# Substitutions in a minibinder against a bacterial RNase H type-1 domain-containing protein

The target is an RNase H type-1 domain-containing protein from bacteria.

Target sequence: MIIYTDGGSRGNPGKAALGVVFCNEKGQTIKEYSEYLGDNLTNNEAEYLAVIFALKKFKLLFSKELAKKSELEIRSDSELIVRQLKAEYKILEEKIQKLFLEVWNLKFDFGKIKFKLIKREKNKQADFLVNQALDSQSKSQTLI

Starting binder sequence: QTPREWARRFLNAFSSPELKKSAISVLKRAKERGNGEEIKAILKYLSGDEYKDLSDEEIKEIVDLLDQ

All structures and binding changes described here are computational predictions, not experimental observations.

1. Q: What does the charge reversal E38K do in the binder's third helix?

A: It is expected to reduce affinity, so the starting design remains the parent. Binder Glu38 lies against target Trp104 and Phe108 and forms a salt bridge with target Lys107. With lysine, the binder cannot be placed reliably. Repulsion from Lys107 is a plausible cause, though there is no dependable structure to confirm it.

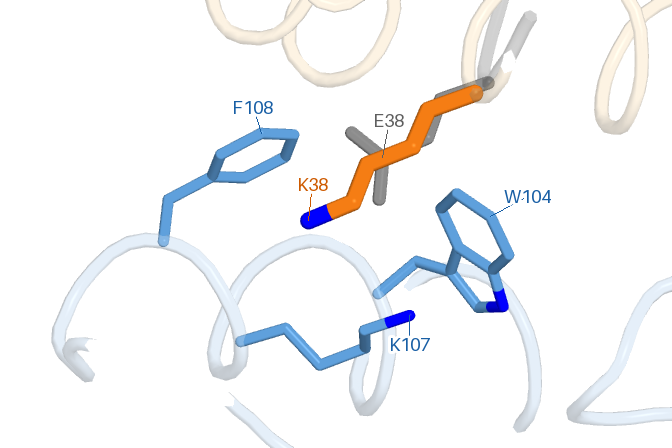
E38K near target Trp104, Lys107 and Phe108, with the old side chain in gray, the new one in orange and target residues in blue. Each close-up shows one of several predicted models, with close polar atoms joined by dashes; the discussion ignores those that don't recur across predictions.

2. Q: How does S22I, in the second helix, compare with the parent?

A: Predicted affinity is about the same, and the substitution is not kept. Isoleucine touches target Leu101 just as serine does, and binder Phe14 gains a contact with target Gln97. The extra hydrophobic bulk reaches no new partner.

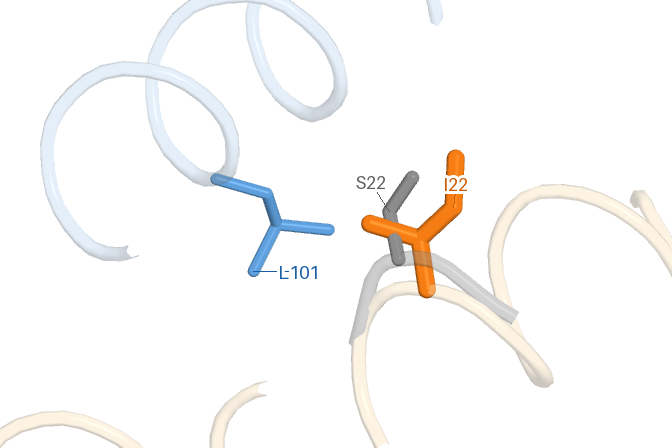
S22I beside target Leu101.

3. Q: What about S22V at the same position?

A: This variant is also expected to bind about as well as the parent, which stays in place. Valine again meets target Leu101. Since serine, valine and isoleucine perform alike, this contact seems to depend little on polarity or modest changes in size.

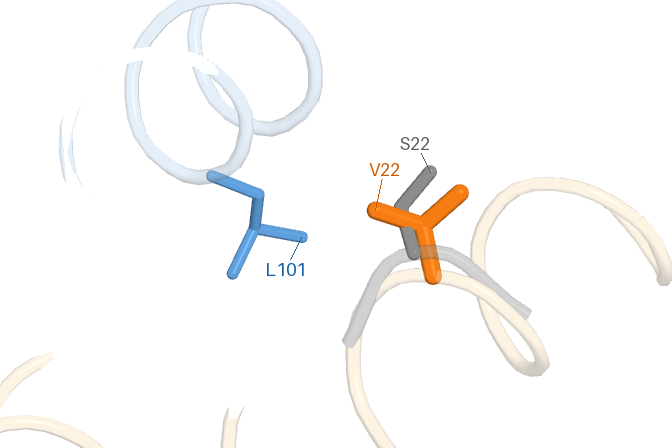
S22V beside target Leu101.

4. Q: What happens with Y45E, in the third helix?

A: Predicted affinity increases greatly, and the variant becomes the parent. Binder Tyr45 rests against the target loop at Ala87, Tyr89 and Lys90. Glu45 hydrogen-bonds to the backbone of target Glu88 and Tyr89, contacts Gln84, Ala87, Ile91 and Phe100, and forms a main-chain hydrogen bond with the Ile91 backbone. Removing the bulky ring may let the helix settle against this loop. Among other adjustments, binder Glu18 gains a salt bridge to target Lys98, and binder Glu38 a hydrogen bond to target Trp104.

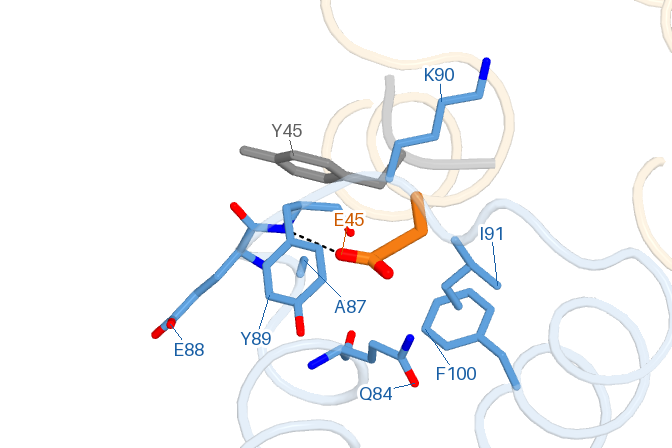
Y45E with target Gln84, Phe100 and the loop from Ala87 to Ile91.

5. Q: How does the neighboring substitution L46Q fare?

A: The variant is expected to be a much weaker binder and is dropped. Binder Leu46 sits against target Gln97 and Leu101, whereas glutamine yields no trustworthy binding arrangement. A polar amide is probably a poor replacement for leucine next to the hydrophobic Leu101.

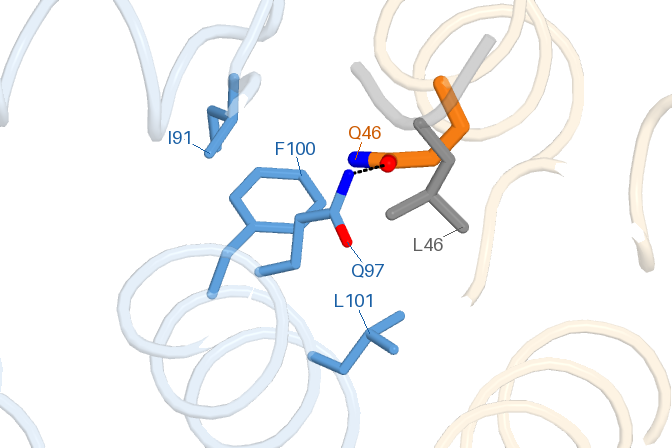
L46Q among target Ile91, Gln97, Phe100 and Leu101.

6. Q: What is the effect of I42F, a turn earlier in that helix?

A: It is expected to reduce affinity sharply, so binder Ile42 stays. Isoleucine contacts target Trp104; phenylalanine also reaches Leu101, but the binder shifts. Some new contacts form, while binder Glu18 loses its salt bridge to target Lys98 and binder Val26 leaves target Leu101. The ring appears too large for the parent's fit.

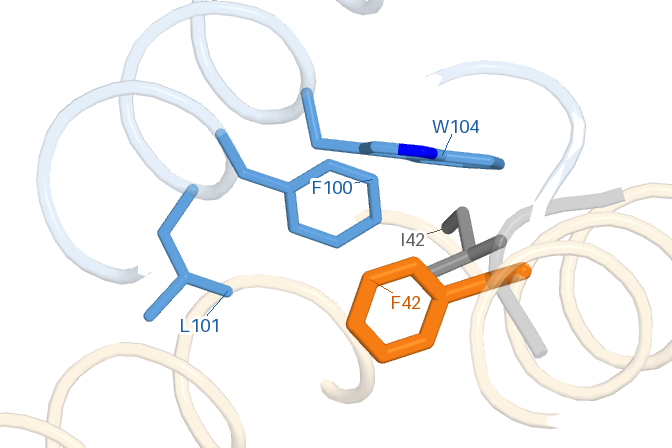
I42F near target Phe100, Leu101 and Trp104, with the old binder superimposed on the new pose.

7. Q: What does A30S do in the second helix?

A: Predicted affinity decreases steeply, and the parent is retained. Binder Ala30 nestles against target Phe108, while serine only grazes Phe108 and Trp104. Binder Ala41 also loses its contact with target Trp104. A hydroxyl group likely suits this aromatic patch less well than a plain methyl group.

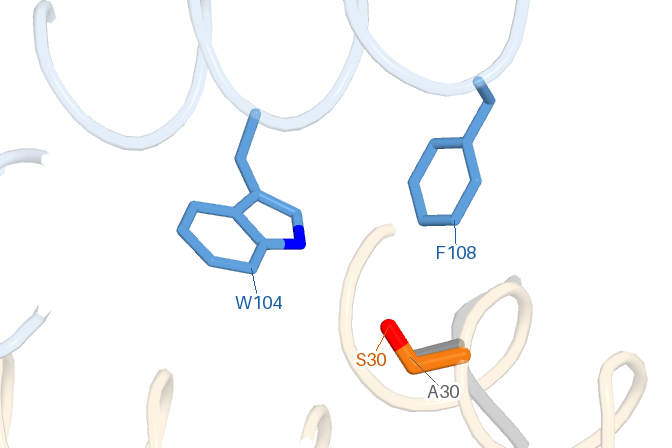
A30S facing target Trp104 and Phe108.

8. Q: How does the charge reversal K44E, in the third helix, turn out?

A: This variant is expected to be a far weaker binder and is set aside. Binder Lys44 lies along target Glu88; glutamate gives up that contact and merely brushes Lys90. Repulsion from Glu88 may be responsible. The changes spread, with binder Ala30 and Ala41 losing their contacts with target Phe108 and Trp104, respectively.

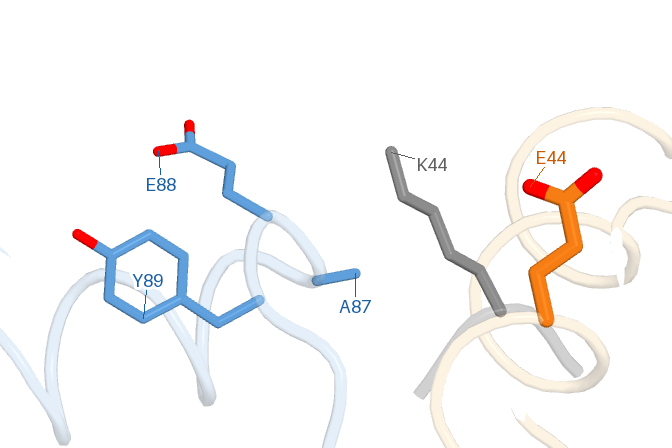
K44E next to target Ala87, Glu88 and Tyr89.

9. Q: What follows from R33W, in the second helix?

A: The substitution is expected to reduce affinity and is not carried forward. Binder Arg33 contacts target Phe108 but sits near the positively charged target Lys68. Tryptophan keeps the Phe108 contact and removes the like-charge pairing, and binder Arg29 gains a hydrogen bond to the backbone of target Asn105. These contacts do not explain the decline.

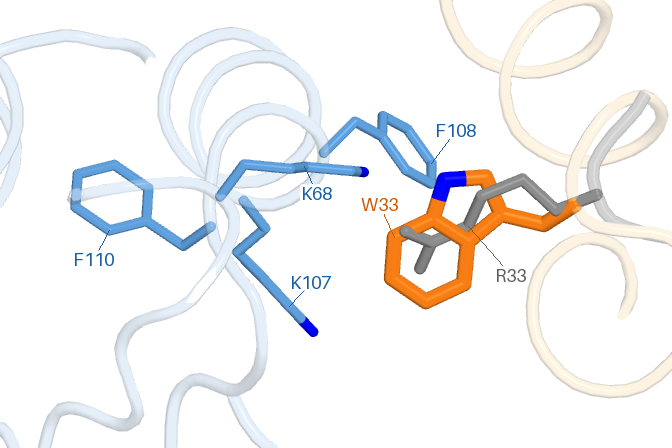
R33W with target Lys68, Lys107, Phe108 and Phe110.

10. Q: What happens when E38L makes position 38 hydrophobic?

A: Predicted affinity decreases greatly, so the parent stands. Leucine touches target Trp104 and Phe108 but cannot make the hydrogen bond to Trp104 that binder Glu38 has in this parent. Binder Ala41 also parts from Trp104, and binder Glu18 from target Lys98. The added hydrophobic contact apparently fails to offset these disturbances.

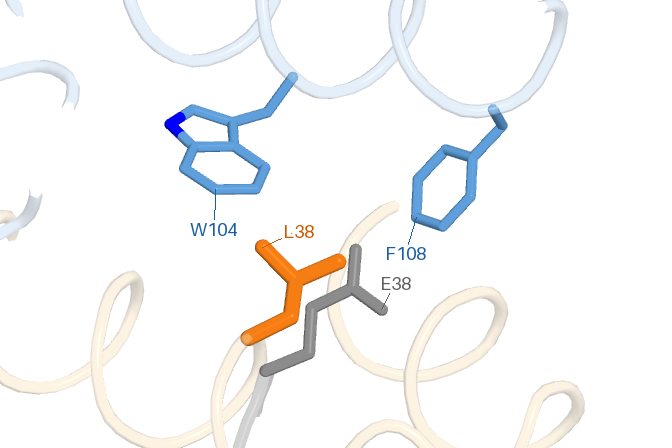
E38L beside target Trp104 and Phe108.

11. Q: How does F14L, in the loop before the second helix, compare?

A: It is expected to enhance affinity, making F14L/Y45E the parent. Binder Phe14 only skims target Glu94 and Gln97, and Leu14 has no persistent target contact, so the benefit is probably indirect. Binder Ser16, Lys44 and Ser47 gain hydrogen bonds to target Glu94, Ala87 and Lys90, respectively. Losses include the hydrogen bonds from the binder Ser15 backbone to target Glu94 and from binder Glu38 to target Trp104.

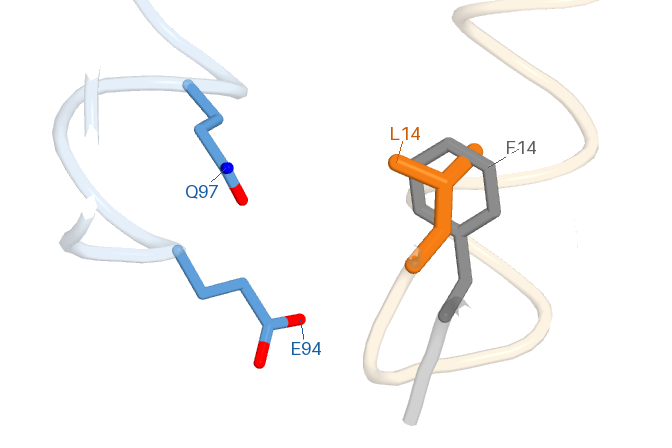
F14L near target Glu94 and Gln97.

12. Q: What does V26I do in the middle of the second helix?

A: The variant is expected to be a weaker binder, and valine is kept. Binder Val26 contacts target Leu101, Trp104 and Phe108; isoleucine retains these and adds Asn105. The contacts offer no clear explanation, although the larger side chain may crowd an already snug site.

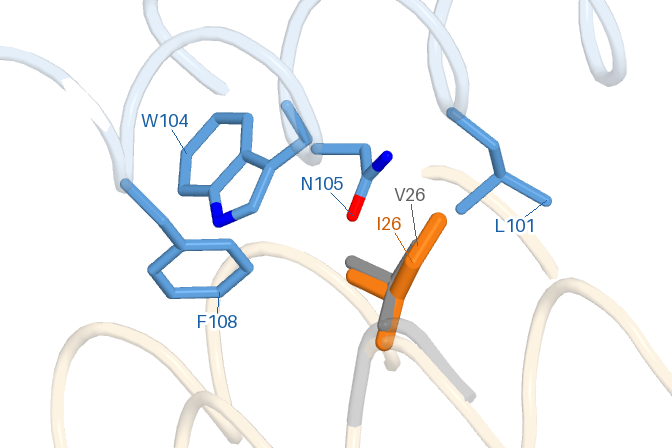
V26I among target Leu101, Trp104, Asn105 and Phe108.

13. Q: What results from removing a side chain with E38G?

A: Predicted affinity is essentially unchanged, and the parent remains. Glycine hardly reaches target Trp104, which also loses contact with binder Val26 and Ala41. New contacts from binder Ala23, Arg29 and Glu45 may compensate. Glu38 already lacks its hydrogen bond to Trp104 in this parent, which may make it easier to spare.

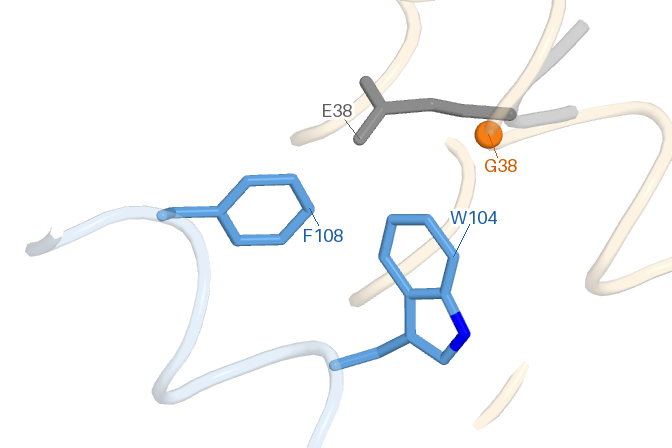
E38G beside target Trp104 and Phe108.

14. Q: How does the binder respond to a positive charge introduced by I42R?

A: The substitution is expected to reduce affinity severely and is discarded. Binder Ile42 rests on target Trp104, but the arginine variant docks differently, with Arg42 touching target Leu60 and Ser63 and hydrogen-bonding to the Leu60 backbone. A long, charged side chain seems incompatible with the original hydrophobic site.

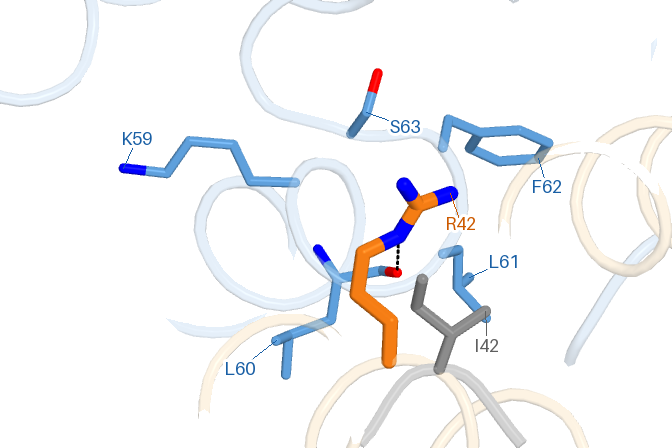
I42R near target residues Lys59 to Ser63, with the old binder superimposed on the new pose.

15. Q: What does I42F do now that the parent carries Leu14?

A: Predicted affinity again decreases sharply, and isoleucine stays. Where binder Ile42 meets target Trp104 in the parent, this variant has no reliably modelled position on the target. Together, the phenylalanine and arginine variants suggest that there is little spare room here.

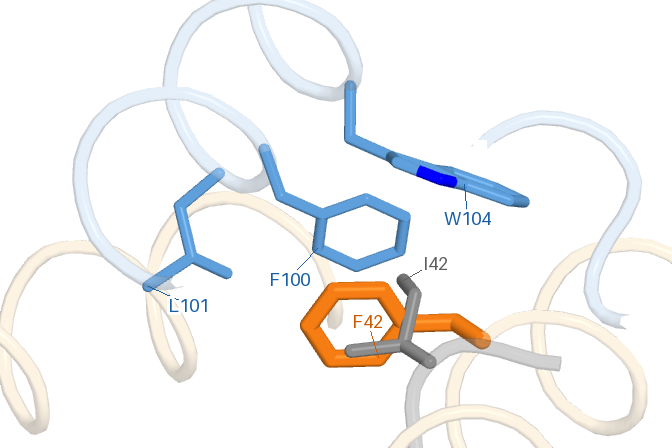
I42F with target Phe100, Leu101 and Trp104.

16. Q: What happens when E45A shortens the side chain at position 45?

A: The variant is expected to be a stronger binder and becomes the parent. Alanine gives up glutamate's hydrogen bonds to target Glu88 and Tyr89, yet keeps the main-chain bond to Ile91 and the contact with Phe100. Binder Lys44 moves its hydrogen bond from the backbone of target Ala87 to that of Glu88, and binder Arg29 gains one to the backbone of target Asn105. Across tyrosine, glutamate and alanine, close backbone approach seems to matter more than charge. Alanine may also avoid the cost of stripping water from a carboxylate.

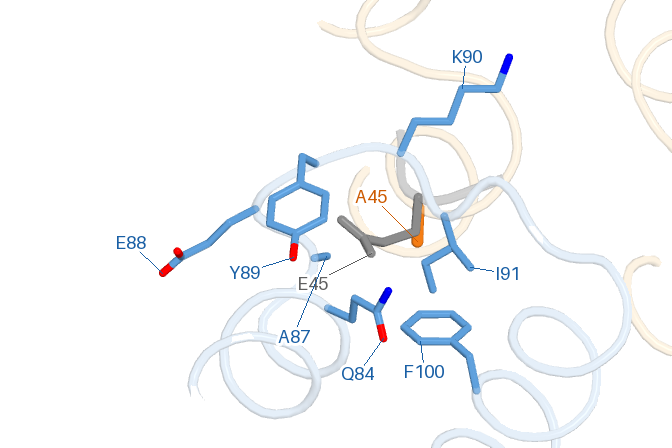
E45A with target Gln84, Phe100 and the loop from Ala87 to Ile91.

17. Q: How does E38D, a shorter acidic residue, compare?

A: It is expected to leave affinity about where it was and is not adopted. Binder Asp38 keeps the contact with target Trp104, adds Phe108 and forms a salt bridge with Lys107. These additions bring no evident predicted gain, consistent with the tolerance for glycine here.

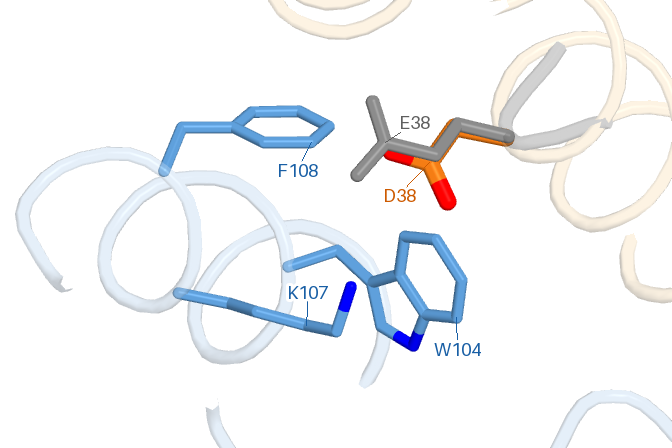
E38D near target Trp104, Lys107 and Phe108.

The best design overall is F14L/Y45A relative to the starting sequence. It is expected to be a much stronger binder than the starting design, and its interface is modelled with confidence.

Final binder sequence: QTPREWARRFLNALSSPELKKSAISVLKRAKERGNGEEIKAILKALSGDEYKDLSDEEIKEIVDLLDQ

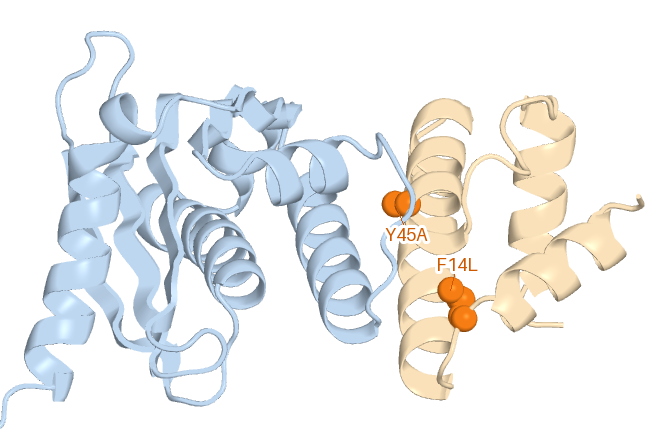
The whole final complex, with the target in pale blue, the binder in pale orange and the F14L/Y45A side chains as orange spheres.

For this target, the predictions favor closely fitted nonpolar side chains against the helix bearing Leu101, Trp104 and Phe108. Binder Val26, Ala30, Ala41, Ile42 and Leu46 supply them. Extra bulk at 26 or 42 is disfavored, as are polar replacements at 30 or 46. Beside the target loop, the predictions favor a small residue at binder position 45, with its backbone bonded to target Ile91, and lysine rather than glutamate at 44, next to target Glu88.

Polar contacts surround this core in the model: binder Ser15 and Ser16 bond to target Glu94, and binder Arg29 to target Asn105 and Asp109, although no variant tests them directly. Leucine is preferred to phenylalanine at binder position 14, and arginine to tryptophan at 33. Position 22 accepts serine, valine or isoleucine. Position 38 tolerates glutamate, aspartate or glycine, but the predictions argue against lysine or leucine there.